The target is a cadherin-like domain-containing protein from Vibrio.

Target sequence: NATDVENDNLTVSNVQLTDPNSGSITFNSGTGEWEFTPAPDYNGPVEITYTITDDGTTSGASDPKSVNGNASFNVTEVNDAPTTSEVVLSDIAEDSTAVEITQADLLANASDIENDTLMVSNVQLVDPSSGTLDFDNVTGTWSFTPAPGYNGKVDLTYDITDNGTTNGVSDPQTVSGTATFEVTEVNDAPVTSEVTLSSTEEDGDSLTITATELLSNASDPESDNLTV

Starting nanobody, numbered sequentially along the chain: QVQLVESGGSLVQPGGSLRLSCAASGRSVRSLETGWFRQAPGKEREFVAAIRSGSDTTNYADSAKGRFTLSRDNTKNTVYLQMNSLKPDDTAVYYCAATLWYALEFKESNFDYWGQGTQVTVSS

All structures and binding effects described here came from computation rather than measurement.

The first mutant carried S53L in CDR2, where the serine only grazed Q103 on a target helix. The modelled interaction got weaker than in the parent, the best design so far. Leucine did rest against Q103, but a greasy side chain may have been a poor partner for that polar amide.

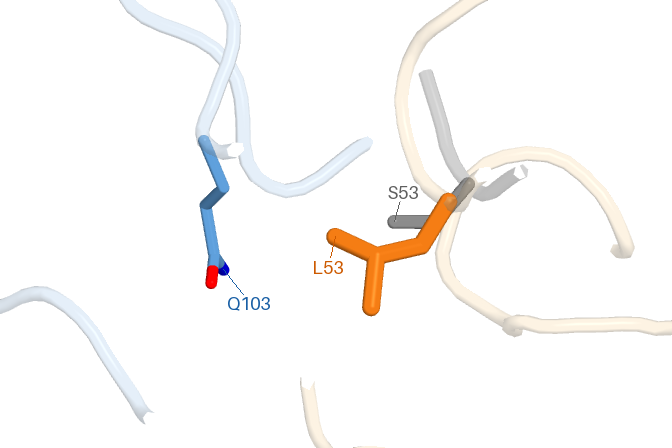
Close-up of S53L beside target Q103, with the old side chain gray, the new one orange and the target blue. These views use one predicted model apiece and draw its polar contacts as dashes; the text goes by what most predictions agree on, which may be fewer bonds.

A103P changed a CDR3 alanine that brushed target T117. Predicted binding weakened. Proline made the same marginal contact, so its restricted backbone and missing amide hydrogen may have suited the loop less well.

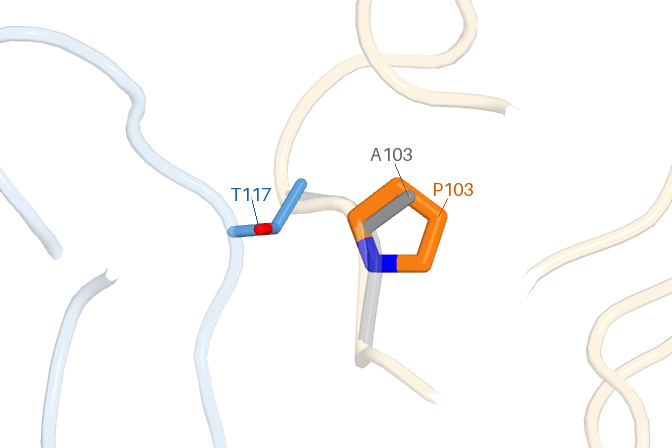
Close-up of A103P with target T117.

Next, S53G was combined with A103P, replacing the residues that skimmed target Q103 and T117. This too gave a weaker modelled interaction. Glycine had no consistent contact, and proline still brushed T117. Since A103P had been unfavorable alone, the glycine's share was unclear.

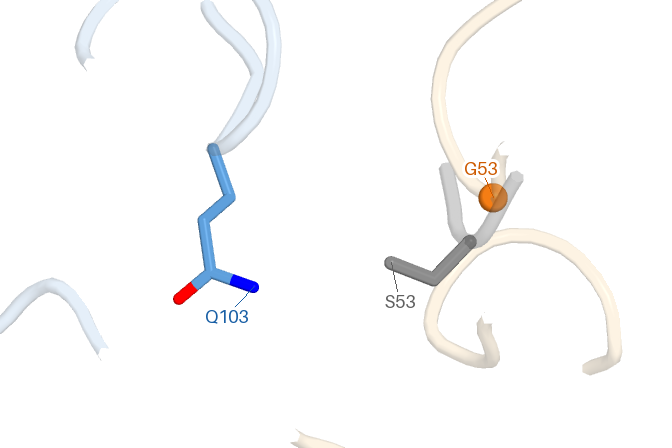
Close-up of S53G with target Q103.

L100M altered a CDR3 leucine in light contact with target Q103 and M119. The modelled interaction was essentially unchanged, and the parent was kept. Methionine grazed only M119; this peripheral position apparently accepted either hydrophobic side chain.

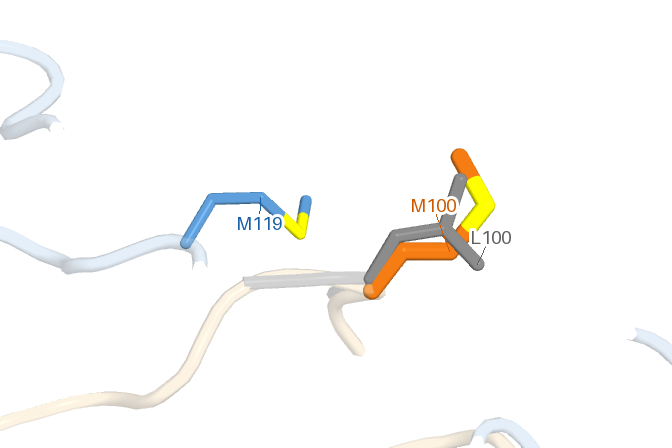
Close-up of L100M with target M119.

S28F and R30T were made together in CDR1. S28 had rested on target V138, while R30 lay against T139 and formed a salt bridge with E100. The modelled interaction became much weaker. The mutant could not be placed reliably on the target, so its contacts were unknown. Added bulk at 28 or the loss of the long arginine could have been responsible.

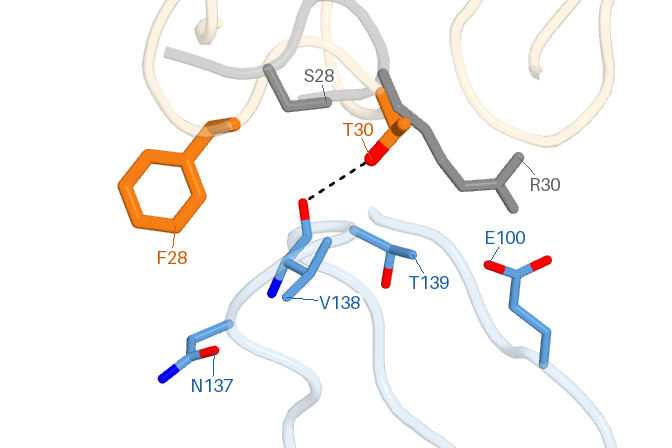
Close-up of S28F and R30T with target E100, N137, V138 and T139.

N110K replaced a CDR3 asparagine that hydrogen-bonded to the backbone of target N115 and lay against T117. The modelled interaction got stronger, and this mutant became the parent. Lysine kept both contacts, so they did not explain the gain. Its positive charge plausibly suited this acidic target loop, which includes E114 and D116, although no salt bridge appeared.

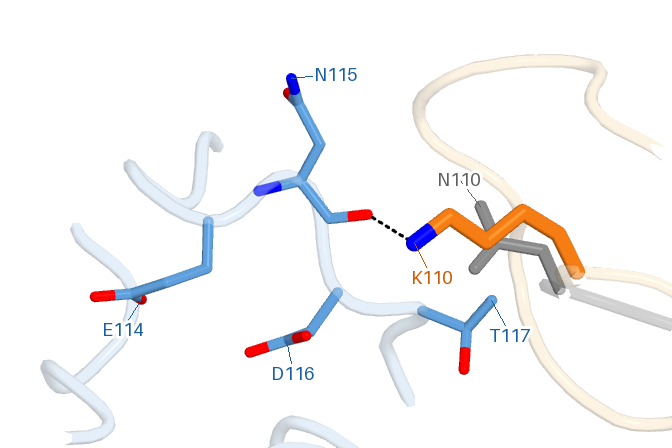
Close-up of N110K with target E114, N115, D116 and T117.

In the new parent, E105 of CDR3 leaned on target N115. The substitution E105S weakened predicted binding sharply. Serine still touched N115, leaving no obvious explanation, though such a short side chain may have covered it less fully.

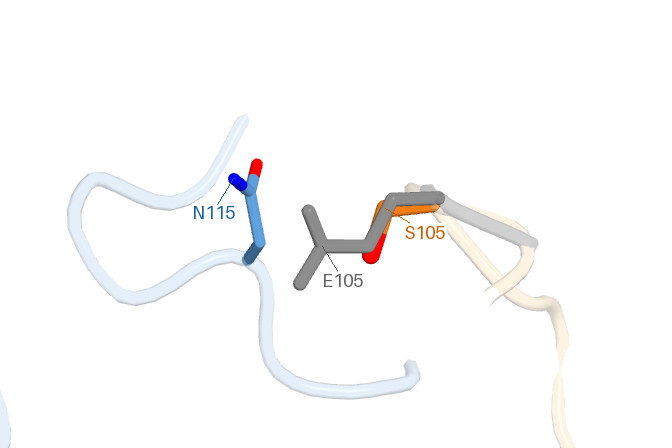
Close-up of E105S with target N115.

L104Q changed the CDR3 leucine nestled among target S111, D112, N115 and L118. A weaker modelled interaction resulted. Glutamine gained hydrogen bonds to the backbone of D112 and D116 and kept the other contacts except N115. Those bonds probably did not repay the cost of taking a polar amide out of water and giving up leucine's hydrophobic fit.

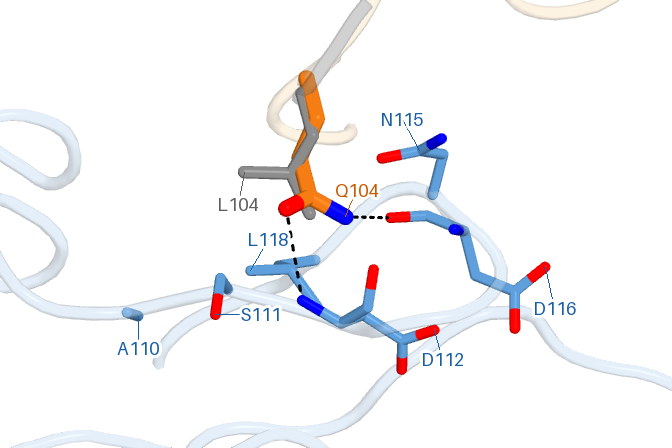
Close-up of L104Q with target A110, S111, D112, N115, D116 and L118.

S53A was paired with the reversion K110N. S53 had grazed target T102 and Q103, and K110 had engaged the N115 backbone and T117. The modelled interaction weakened. Alanine made no lasting contact, while asparagine kept those of lysine. Undoing the earlier gain at 110 could have accounted for the result without any effect from S53A.

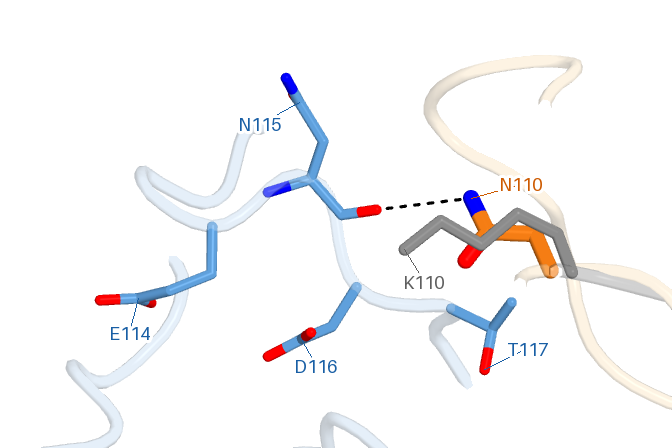
Close-up of K110N with target E114, N115, D116 and T117.

Another mutant combined S55T, at a CDR2 serine just reaching target T102, with E105D, at the glutamate lying on N115. Binding was predicted to be weaker. Threonine settled against T102, and aspartate hydrogen-bonded to N115 in place of the packing contact. Shortening residue 105 may again have been costly, but the substitutions were not separated.

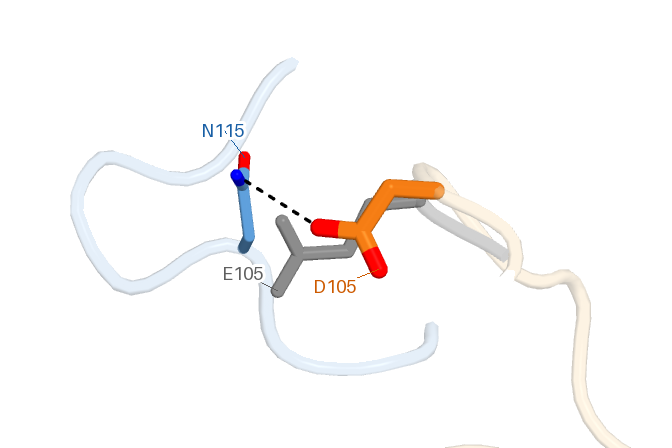
Close-up of E105D with target N115.

R27W and Y102P came next. R27 in CDR1 had brushed target N137. Y102 in CDR3 sat against A104, L107 and L118, and its backbone hydrogen-bonded to that of L118. The modelled interaction fell off steeply, and no dependable binding arrangement emerged. Proline lacks both the aromatic ring and a backbone amide hydrogen, making it the likelier cause, though R27W may have contributed.

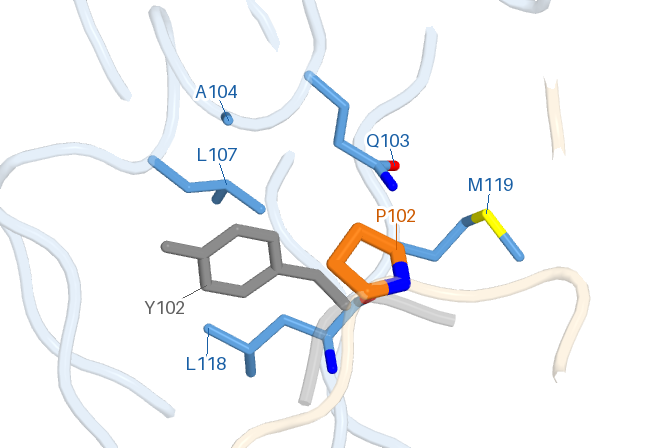
Close-up of Y102P, overlaid on the parent's pose, with target Q103, A104, L107, L118 and M119.

K110T replaced the lysine that bonded to the target's N115 backbone and rested on T117. The mutant's modelled interaction was weaker. Threonine stayed against T117 but lost the hydrogen bond, suggesting that reach, and perhaps charge, mattered here.

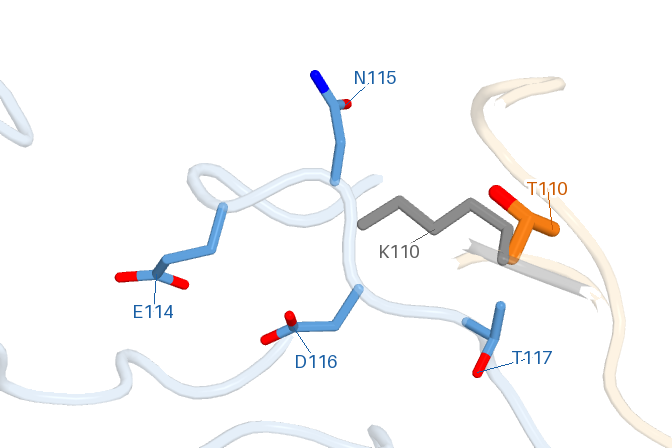
Close-up of K110T with target E114, N115, D116 and T117.

L100K and L104V changed both the leucine skimming target Q103 and M119 and the one enclosed by S111, D112, N115 and L118. Together they made the modelled interaction far weaker. Lysine kept the light contacts, whereas valine reached only N115 and L118. Valine probably underfilled the site, though a penalty from the new charge at 100 could not be excluded.

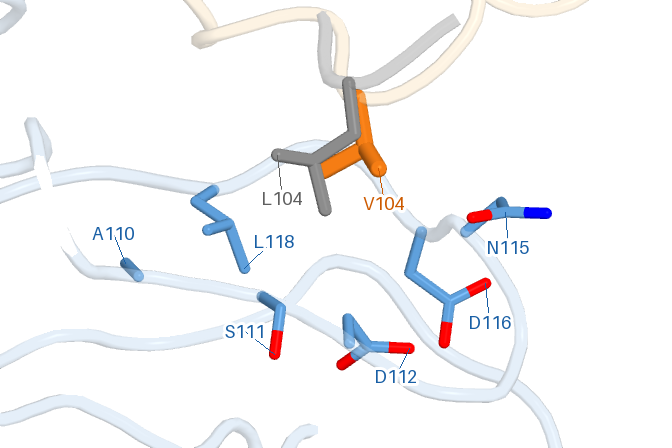
Close-up of L104V with target A110, S111, D112, N115, D116 and L118.

S28D was combined with E105I. In the parent, S28 rested on target V138 and hydrogen-bonded to its backbone, and E105 lay against N115. The modelled interaction strengthened, and both substitutions were carried forward. Aspartate still touched V138 without the hydrogen bond, isoleucine still touched N115, and binder R30 lost its salt bridge to target E100. The contacts therefore did not explain the gain. Isoleucine may have covered N115 while removing a negative charge near an acidic loop, but neither substitution was tested alone.

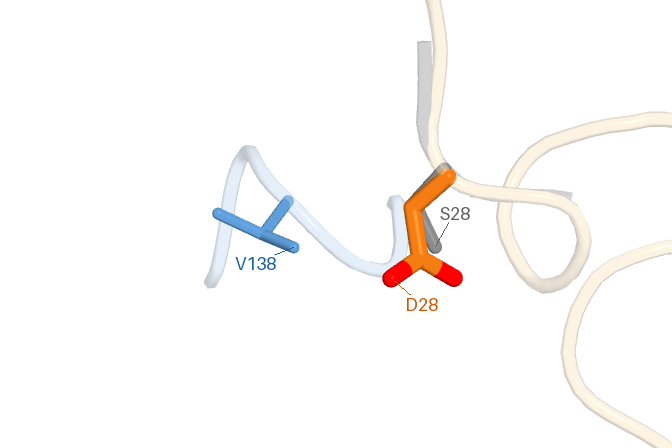
Close-up of S28D with target V138.

W101Y changed the CDR3 tryptophan spanning target T117, L118, M119, D162 and N163. Predicted binding became much weaker. Tyrosine retained only T117 and M119, so its smaller ring seemed unable to cover this broad patch.

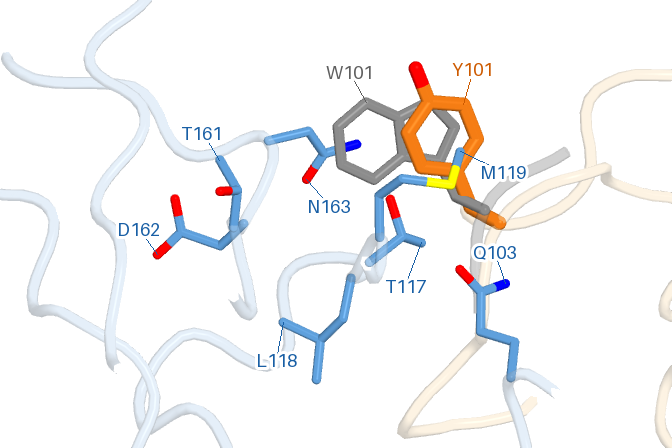
Close-up of W101Y with target Q103, T117, L118, M119, T161, D162 and N163.

The reversion D28S was made with G54S in CDR2. D28 had rested on target V138, and G54 had lightly touched E100, T102 and T141. The modelled interaction got weaker. S28 only grazed V138, S54 lay against T102, and the salt bridge from binder R30 to target E100 returned. Either the looser contact at 28 or the loss of glycine's flexibility might have outweighed that bridge.

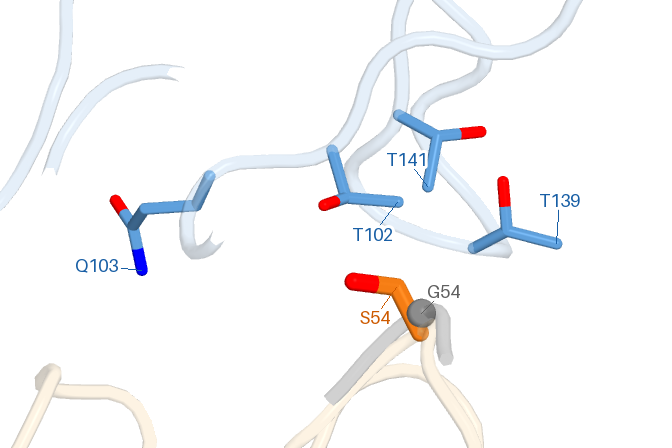
Close-up of G54S with target T102, Q103, T139 and T141.

The best design carried S28D, E105I and N110K. Its interface was modelled with confidence, and its predicted interaction was far stronger than that of the starting nanobody.

Best sequence: QVQLVESGGSLVQPGGSLRLSCAASGRDVRSLETGWFRQAPGKEREFVAAIRSGSDTTNYADSAKGRFTLSRDNTKNTVYLQMNSLKPDDTAVYYCAATLWYALIFKESKFDYWGQGTQVTVSS

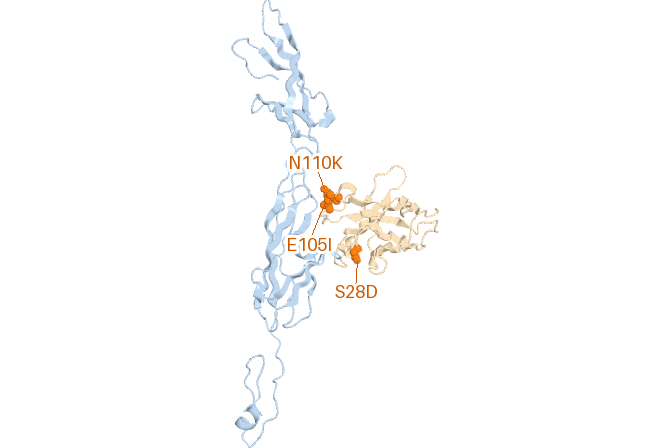
The whole final complex, with the target pale blue, the binder pale orange and the side chains that differ from the start as orange spheres.

The predictions favored an interface carried by CDR3, around target residues 111 to 119. They called for a broad tryptophan at binder position 101 across T117 to M119, D162 and N163, and a leucine at 104 between L118 and the adjoining loop. Y102 was worth keeping for its ring against the target helix and its backbone bond to L118. Position 110 preferred lysine, a long, positively charged hydrogen-bond donor reaching the N115 backbone. Position 105 appeared to need some bulk against N115, with isoleucine favored in combination with D28. In CDR1, D28, R30 and S31 supplied a second patch on target V138 and T139, where the salt bridge to E100 was dispensable.

The predictions argued against smaller side chains at binder positions 101, 104 and 105, a polar residue at 104, and proline at 103 or, less certainly, 102. None of the CDR2 mutants improved on its parent, and an added hydrogen bond or salt bridge did not by itself mean stronger predicted binding.